Side-chain replacements in an antibody Fv against ribosomal protein L14e

The target was 50S ribosomal protein L14e from an Altiarchaeales archaeon: MVAGSNPVGPTFGKISKNLKMIMKVGRVCRLVRGKYAGEYCVIVERLDKNFVVVDGDKIKRKKVNILHLEPLPDVIKIKKTYSSEKIKNLFRKEFLENYGK

The starting Fv, with each chain numbered sequentially, was: VH: EVQLVESGGDLVKPGGSLKLSCAASGFTFRNYDMSWVRQTPDKRLEWVATIVYNGVVTYYPDTVKGRFTISRDNAKNTLYLQMSSLKSEDTAMYYCTREGDFEDSYYSFFEYWGQGTSVTVSS VL: NIMMTQSPSSLAVSAGEKVTMNCKSSQSLVGGYYGDNYLAWYQQKPGQSPKLLIYWASKRESGVPDRFTGSGSGTDFTLTISSVQTEDLAVYYCHQIKNDIGQTFGGGTKLEIK

Here is the predicted structure of the unmutated complex.
Amino acid sequence: MVAGSNPVGPTFGKISKNLKMIMKVGRVCRLVRGKYAGEYCVIVERLDKNFVVVDGDKIKRKKVNILHLEPLPDVIKIKKTYSSEKIKNLFRKEFLENYGK
Amino acid sequence: EVQLVESGGDLVKPGGSLKLSCAASGFTFRNYDMSWVRQTPDKRLEWVATIVYNGVVTYYPDTVKGRFTISRDNAKNTLYLQMSSLKSEDTAMYYCTREGDFEDSYYSFFEYWGQGTSVTVSS
Amino acid sequence: NIMMTQSPSSLAVSAGEKVTMNCKSSQSLVGGYYGDNYLAWYQQKPGQSPKLLIYWASKRESGVPDRFTGSGSGTDFTLTISSVQTEDLAVYYCHQIKNDIGQTFGGGTKLEIK
């Protein structure tokens, strides 16, 4: 939901800064659009202010608009060089196996 | 500063078992992924095993899968390699290695190497 | 597995000369969205452990002299030493982590100083 007013000065910059912190590498998210809506994933690379690359158990590594992601409080430590198989195994063991406990 | 000291290498017969240790110091051990790399007598390097920083995930090449187990004790700052069903082709110098961090480098290249411990498998 | 082939297997040069050695992979080492090359070079001096020299194909590790230059992309990579010093006597290995659960090294290039 958007307020009814135009952003002015620092408010607009602060919103962009908060999204950068929230949508960081290792952030666990839920997809809210597309074929895999409802599936969980993890951010593996931040591309720019609008796009990230995600990976997950049941999804292939892909570029996603951050507005199509619901961020969760969970963060998994990830390195840029991790292969998709390593990401999927970490995601299962660090998040999926413990989800709902 | 950063130090990795391997131990436990020995002469063993084929089919035998051996447990290698790597004592780590000079860094916060529990924050780093660790690997074992071996160097065979012909000087070739082979990656042998990787364990993530908290120990929950491990990986091996097919050449050692099922025979070698990498583990870590973060309270003791020690990395281990349990080797079983040893073969003559396992004869090598075994190096403990530390990967890059999760803050600055973000890569899995081997930043630091220990001095190695020698394993000889001979009848 | 990604096969890594280094050439030449050995070479000897005089101090001050330029040296070029090659590493070829059986598959592209380009990965990630921005197309990084997932290759490193290691130096192993006699009686010592390997030491990281170059990462991401072209970036020098801290403390590595400027005479060492990594270049190349995809499947073909080069390590160049612009003016060889006597302390550069070593075996040089390339290493791929494009498949970080199936990592492989090249066979090494031995550099000798005449």

All structures and binding effects described here came from computational prediction, not from laboratory measurement.

1. The first candidate was heavy E103D+Y106I, both in CDR-H3. E103 had no stable target contact, while Y106 made a backbone-to-backbone hydrogen bond with target K80. The prediction was that the pair strengthened binding, so it became the reference. Neither new residue held a contact, but heavy F102 and Y107 now packed against target Y82 and K79, respectively, and the heavy N31 backbone bonded to target K77. The loop may have settled differently, though neither replacement could be credited separately.

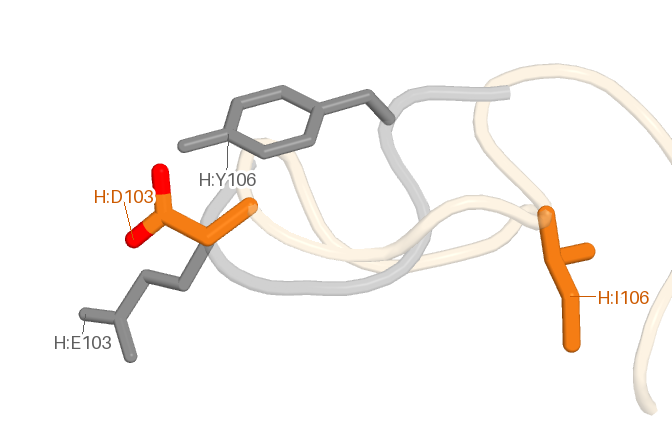
Heavy E103D+Y106I, with the old binder overlaid on the new pose and no target residue near enough to draw; old side chains are gray, new ones orange and target residues, where shown, blue. In every panel, a dashed line is a polar contact in that particular model; only those that persist from model to model count as bonds in the text.

2. Heavy F102E replaced a CDR-H3 ring that lay against target K77, I78, K79 and Y82. Introducing it was predicted to lower binding sharply. The glutamate found no lasting partner, and heavy Y107 lost its hold on target K79. Despite the nearby lysines, this spot apparently needed a nonpolar surface against their long hydrocarbon stems more than it needed an opposite charge.

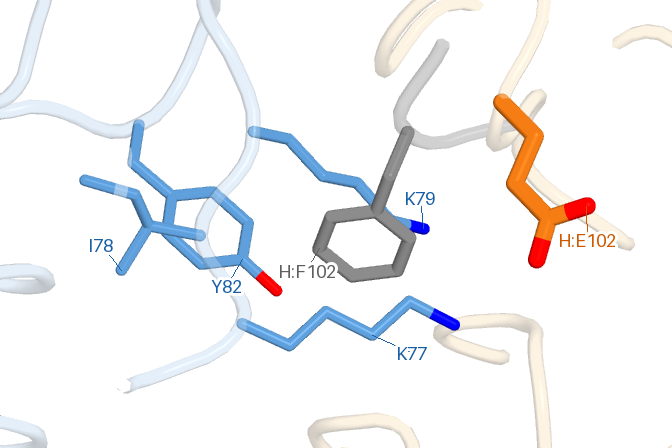
Heavy F102E with target K77, I78, K79 and Y82.

3. Heavy Y107F removed the hydroxyl from a tyrosine that packed against target K79, K80 and T81 and bonded to K79 through its backbone. In the model, affinity stayed about the same, and the reference stood. Phenylalanine preserved all those contacts, suggesting that the hydroxyl contributed little.

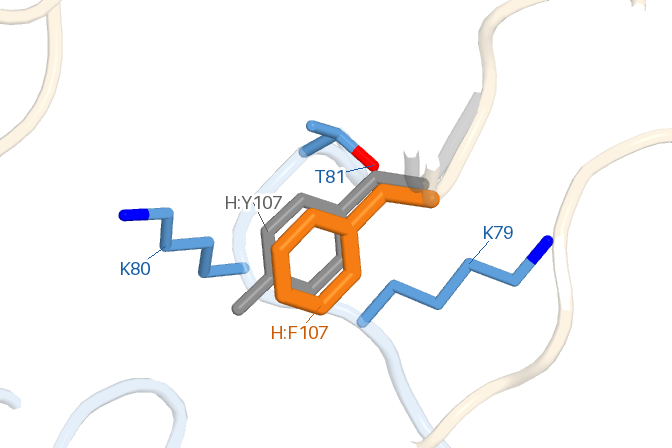
Heavy Y107F with target K79, K80 and T81.

4. Heavy V57N changed a CDR-H2 valine resting on N89 and L90 in a target helix. This variant was predicted to bind more tightly and became the reference. Asparagine touched only N89, but heavy Y53 now reached target L90 and bonded to the target K77 backbone, while heavy V56 packed against target K93. The benefit probably came from how the neighbors settled.

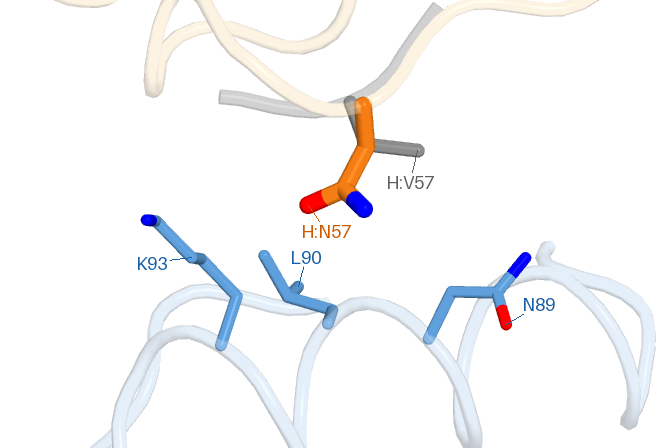
Heavy V57N with target N89, L90 and K93.

5. Heavy G100A added a methyl group to a CDR-H3 glycine whose backbone bonded to target K79. With it, the binder was expected to bind less tightly. The bond survived, but heavy Y107 no longer packed against target K79, K80 or T81. The loop may have needed glycine's small size or conformational freedom.

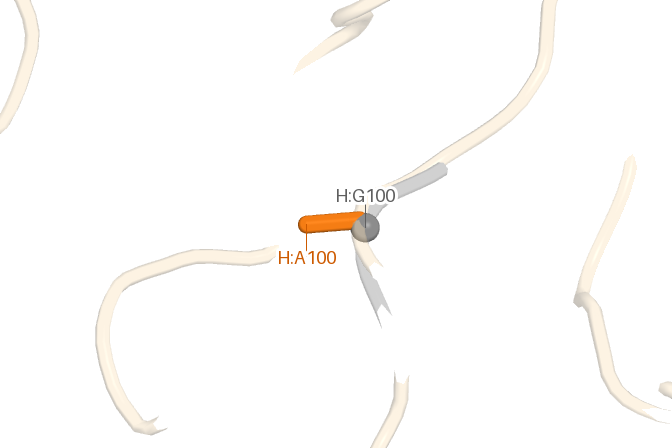
Heavy G100A, with no target residue near enough to draw.

6. Light I101Y put an aromatic ring in place of a CDR-L3 isoleucine lying against target E85 and K86. The model's guess was that this weakened binding greatly. Tyrosine packed against and hydrogen bonded to E85 but left K86, and heavy Y59 lost its bond to target N89. The larger residue likely disturbed the fit along the helix, outweighing its new bond.

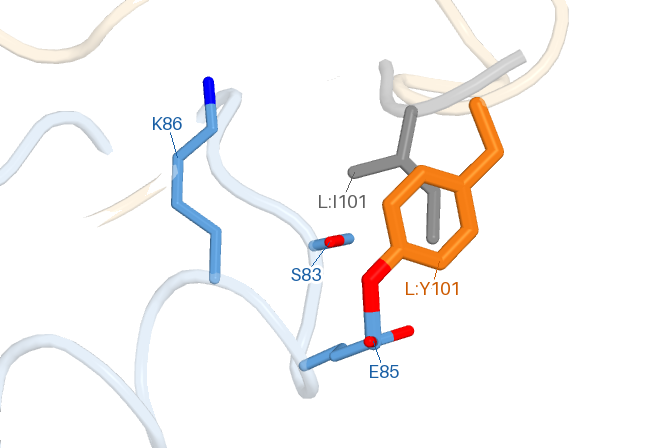
Light I101Y with target S83, E85 and K86.

7. Next came heavy Y59N + light D36R. Y59, in CDR-H2, packed against target K86 and bonded to N89; D36, in CDR-L1, formed a salt bridge with target K80. Introducing both was predicted to lower binding steeply. Asparagine only grazed target E85 and K86, and arginine put a positive charge beside K80. Lost packing and charge repulsion were both plausible causes, and this candidate could not separate them.

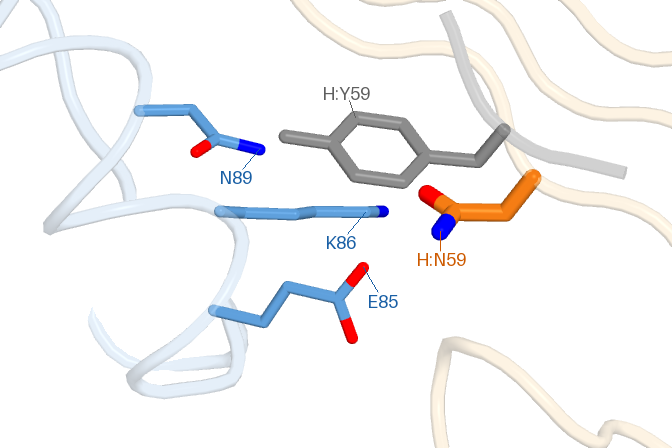
Heavy Y59N with target E85, K86 and N89.

8. Heavy Y107S removed the ring that lay along target K79, K80 and T81. Its computed effect was to leave affinity roughly unchanged, so it was not kept. Serine retained the backbone bond to K79 and hydrogen bonded to T81, which heavy S108 now packed against too. Together with Y107F, this suggested that the backbone bond mattered more than the ring, or that the new contacts compensated.

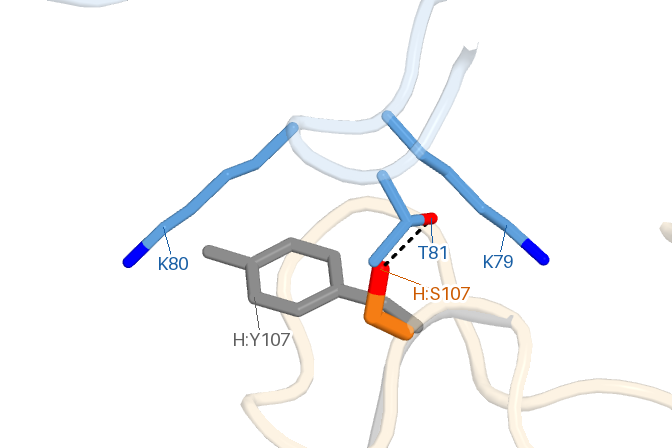
Heavy Y107S with target K79, K80 and T81.

9. Heavy Y59F took the hydroxyl off the tyrosine that contacted target K86 and N89. Taken alone, this variant was predicted to bind less tightly than the reference. The ring packed against both residues, but the hydrogen bond to N89 was gone. With no other listed contact changing, that bond was the likely reason.

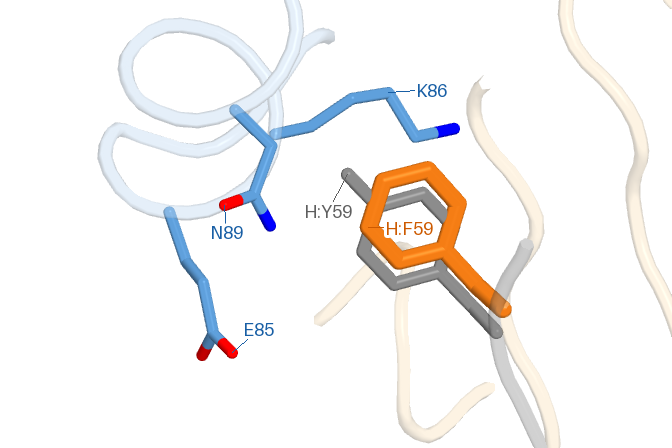
Heavy Y59F with target E85, K86 and N89.

10. Heavy D101W replaced a CDR-H3 aspartate that only brushed target K79. With it, the binder was expected to bind about as tightly, and the reference stayed. Tryptophan made similarly faint contact, so neither charge nor bulk seemed to find much use here.

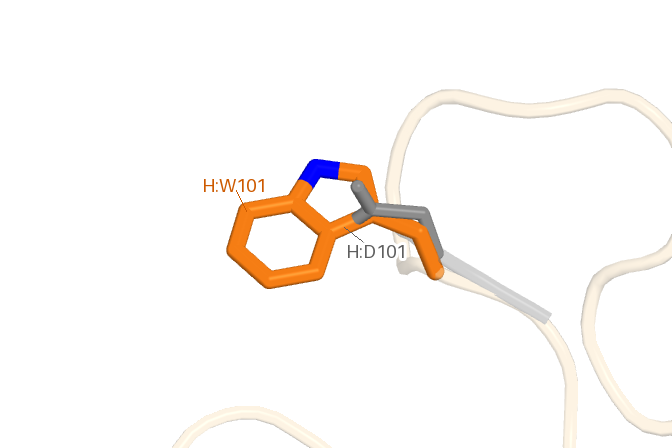
Heavy D101W, with no target residue near enough to draw.

11. Heavy Y59Q + light Y33W changed the tyrosine at target K86 and N89, along with a CDR-L1 tyrosine resting on target L47 and K63. The prediction was that binding weakened greatly. Tryptophan kept those contacts and added target V53, while glutamine made only glancing contact with target E85 and K86. Given Y59F, I suspected the loss of Y59, although the tryptophan could also have contributed.

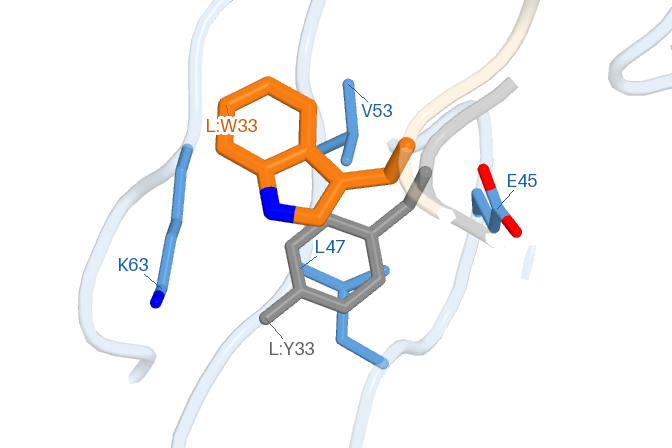
Light Y33W with target E45, L47, V53 and K63.

12. Heavy T50G + light D100S altered a CDR-H2 threonine at the fringe of target K86 and a CDR-L3 aspartate. That aspartate packed against target Y82, S83 and K86, bonded to the S83 side chain and backbone, and formed a salt bridge with K86. Introducing the pair was predicted to lower binding substantially. Glycine had no stable contact, and serine kept only the bond to the S83 backbone. Losing the carboxylate's network seemed the likelier cause, but glycine might also have loosened CDR-H2.

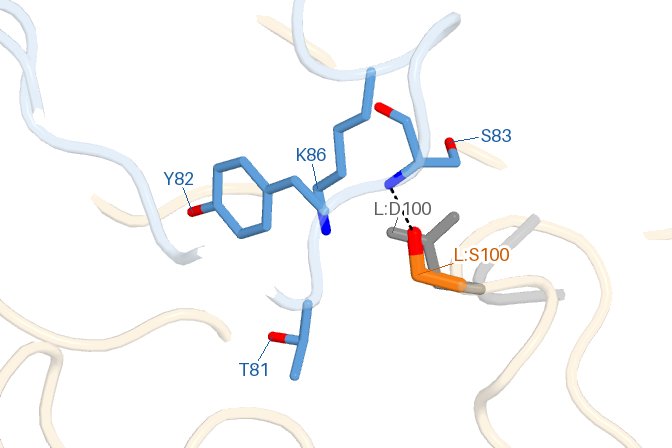
Light D100S with target T81, Y82, S83 and K86.

13. Light G102S changed a CDR-L3 glycine with no persistent target contact. In the model, affinity was about the same, and the replacement was left out. Serine made no lasting contact either, and the few contact shifts elsewhere apparently mattered little.

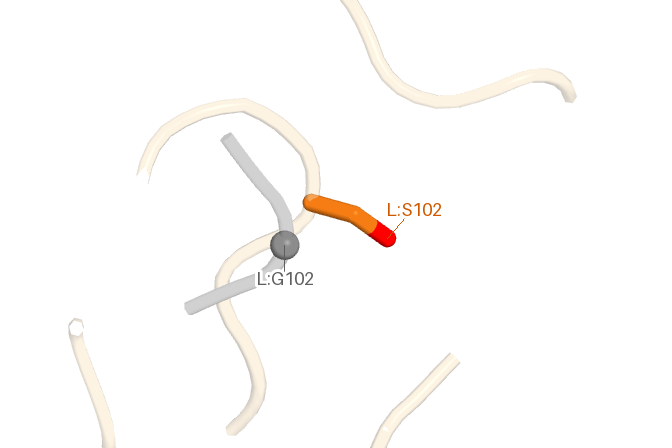
Light G102S, with no target residue near enough to draw.

14. Heavy Y59E + light Y34H replaced the tyrosine at target K86 and N89 and a CDR-L1 tyrosine bonded to the target L47 backbone. This variant was predicted to bind less tightly than the reference. Glutamate packed against K86 and formed a salt bridge with it, but lacked the N89 bond. Histidine traded the backbone bond for one to target E45 and packed against L47. Either change could have been responsible, though every heavy Y59 replacement had lost the N89 bond.

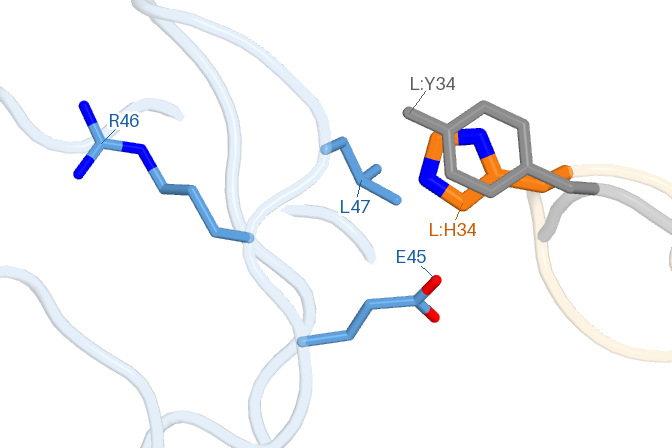
Light Y34H with target E45, R46 and L47.

15. Heavy N57T changed the asparagine lying against target N89. With it, the binder was expected to bind less tightly. Threonine left N89 and only skimmed target L90, so polarity alone was evidently insufficient. Both threonine and the original valine branch at the beta carbon, a shape that may have suited this loop less well.

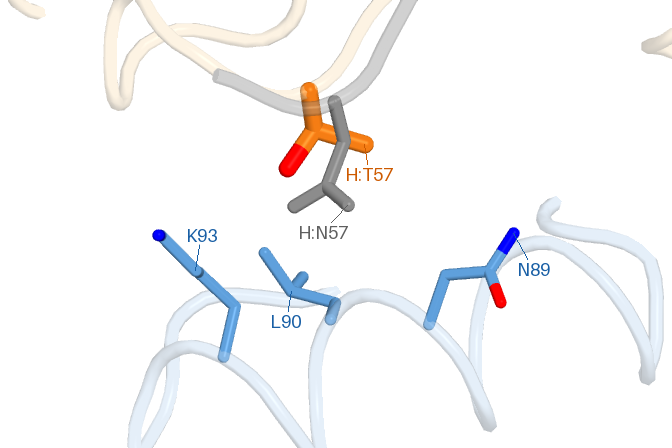
Heavy N57T with target N89, L90 and K93.

16. Light G32H added a ring to a CDR-L1 position in faint contact with target E45. The model's guess was that binding stayed about the same, so the reference was retained. Histidine formed no stable contact, suggesting that this position lay outside the working interface.

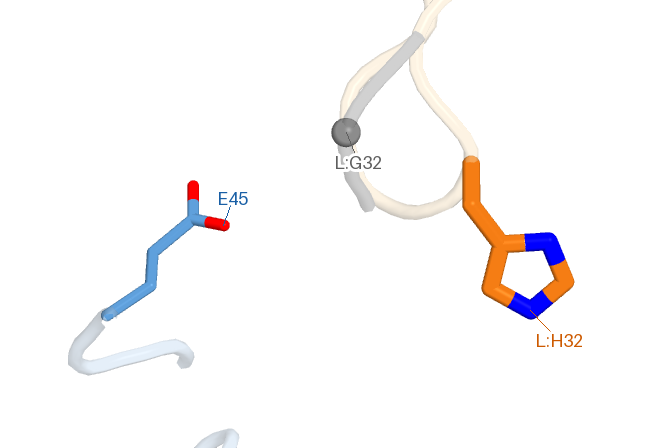
Light G32H with target E45.

The best design was candidate 4, carrying heavy V57N+E103D+Y106I. It was predicted to bind far better than the start, with a confidently modelled interface: VH: EVQLVESGGDLVKPGGSLKLSCAASGFTFRNYDMSWVRQTPDKRLEWVATIVYNGVNTYYPDTVKGRFTISRDNAKNTLYLQMSSLKSEDTAMYYCTREGDFDDSIYSFFEYWGQGTSVTVSS VL: NIMMTQSPSSLAVSAGEKVTMNCKSSQSLVGGYYGDNYLAWYQQKPGQSPKLLIYWASKRESGVPDRFTGSGSGTDFTLTISSVQTEDLAVYYCHQIKNDIGQTFGGGTKLEIK

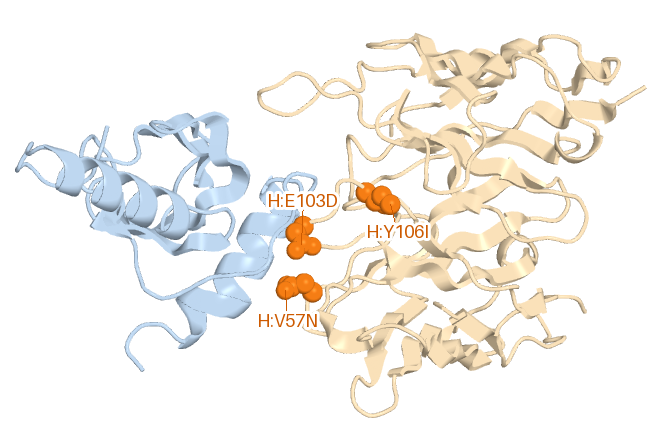
The final complex, with the target pale blue, the binder pale orange and side chains that differ from the start as orange spheres.

Along the target loop from K77 to S83, the predictions favored a nonpolar ring at heavy 102 and glycine at heavy 100. Acidic residues met the lysines throughout: heavy D33 and E99 at target K79, and light D36 at target K80. Of these, only D36 was replaced, and only in a pair. Heavy 107 accepted tyrosine, phenylalanine or serine, each keeping its backbone bond.

Along the target helix, the predictions favored tyrosine at heavy 59, with its ring on K86 and its hydroxyl toward N89. They also favored asparagine at heavy 57, isoleucine over tyrosine at light 101, and probably aspartate at light 100 to link target S83 and K86. Light Y33 and Y34 covered the strand region around target L47, though neither was tested alone.

The changes to avoid were trading the heavy F102 ring for a charge, dropping the heavy Y59 hydroxyl, enlarging heavy G100 or light I101, and probably placing a positive charge beside target K80. Adding bulk at peripheral positions (heavy 101, light 32 and light 102) brought no predicted gain.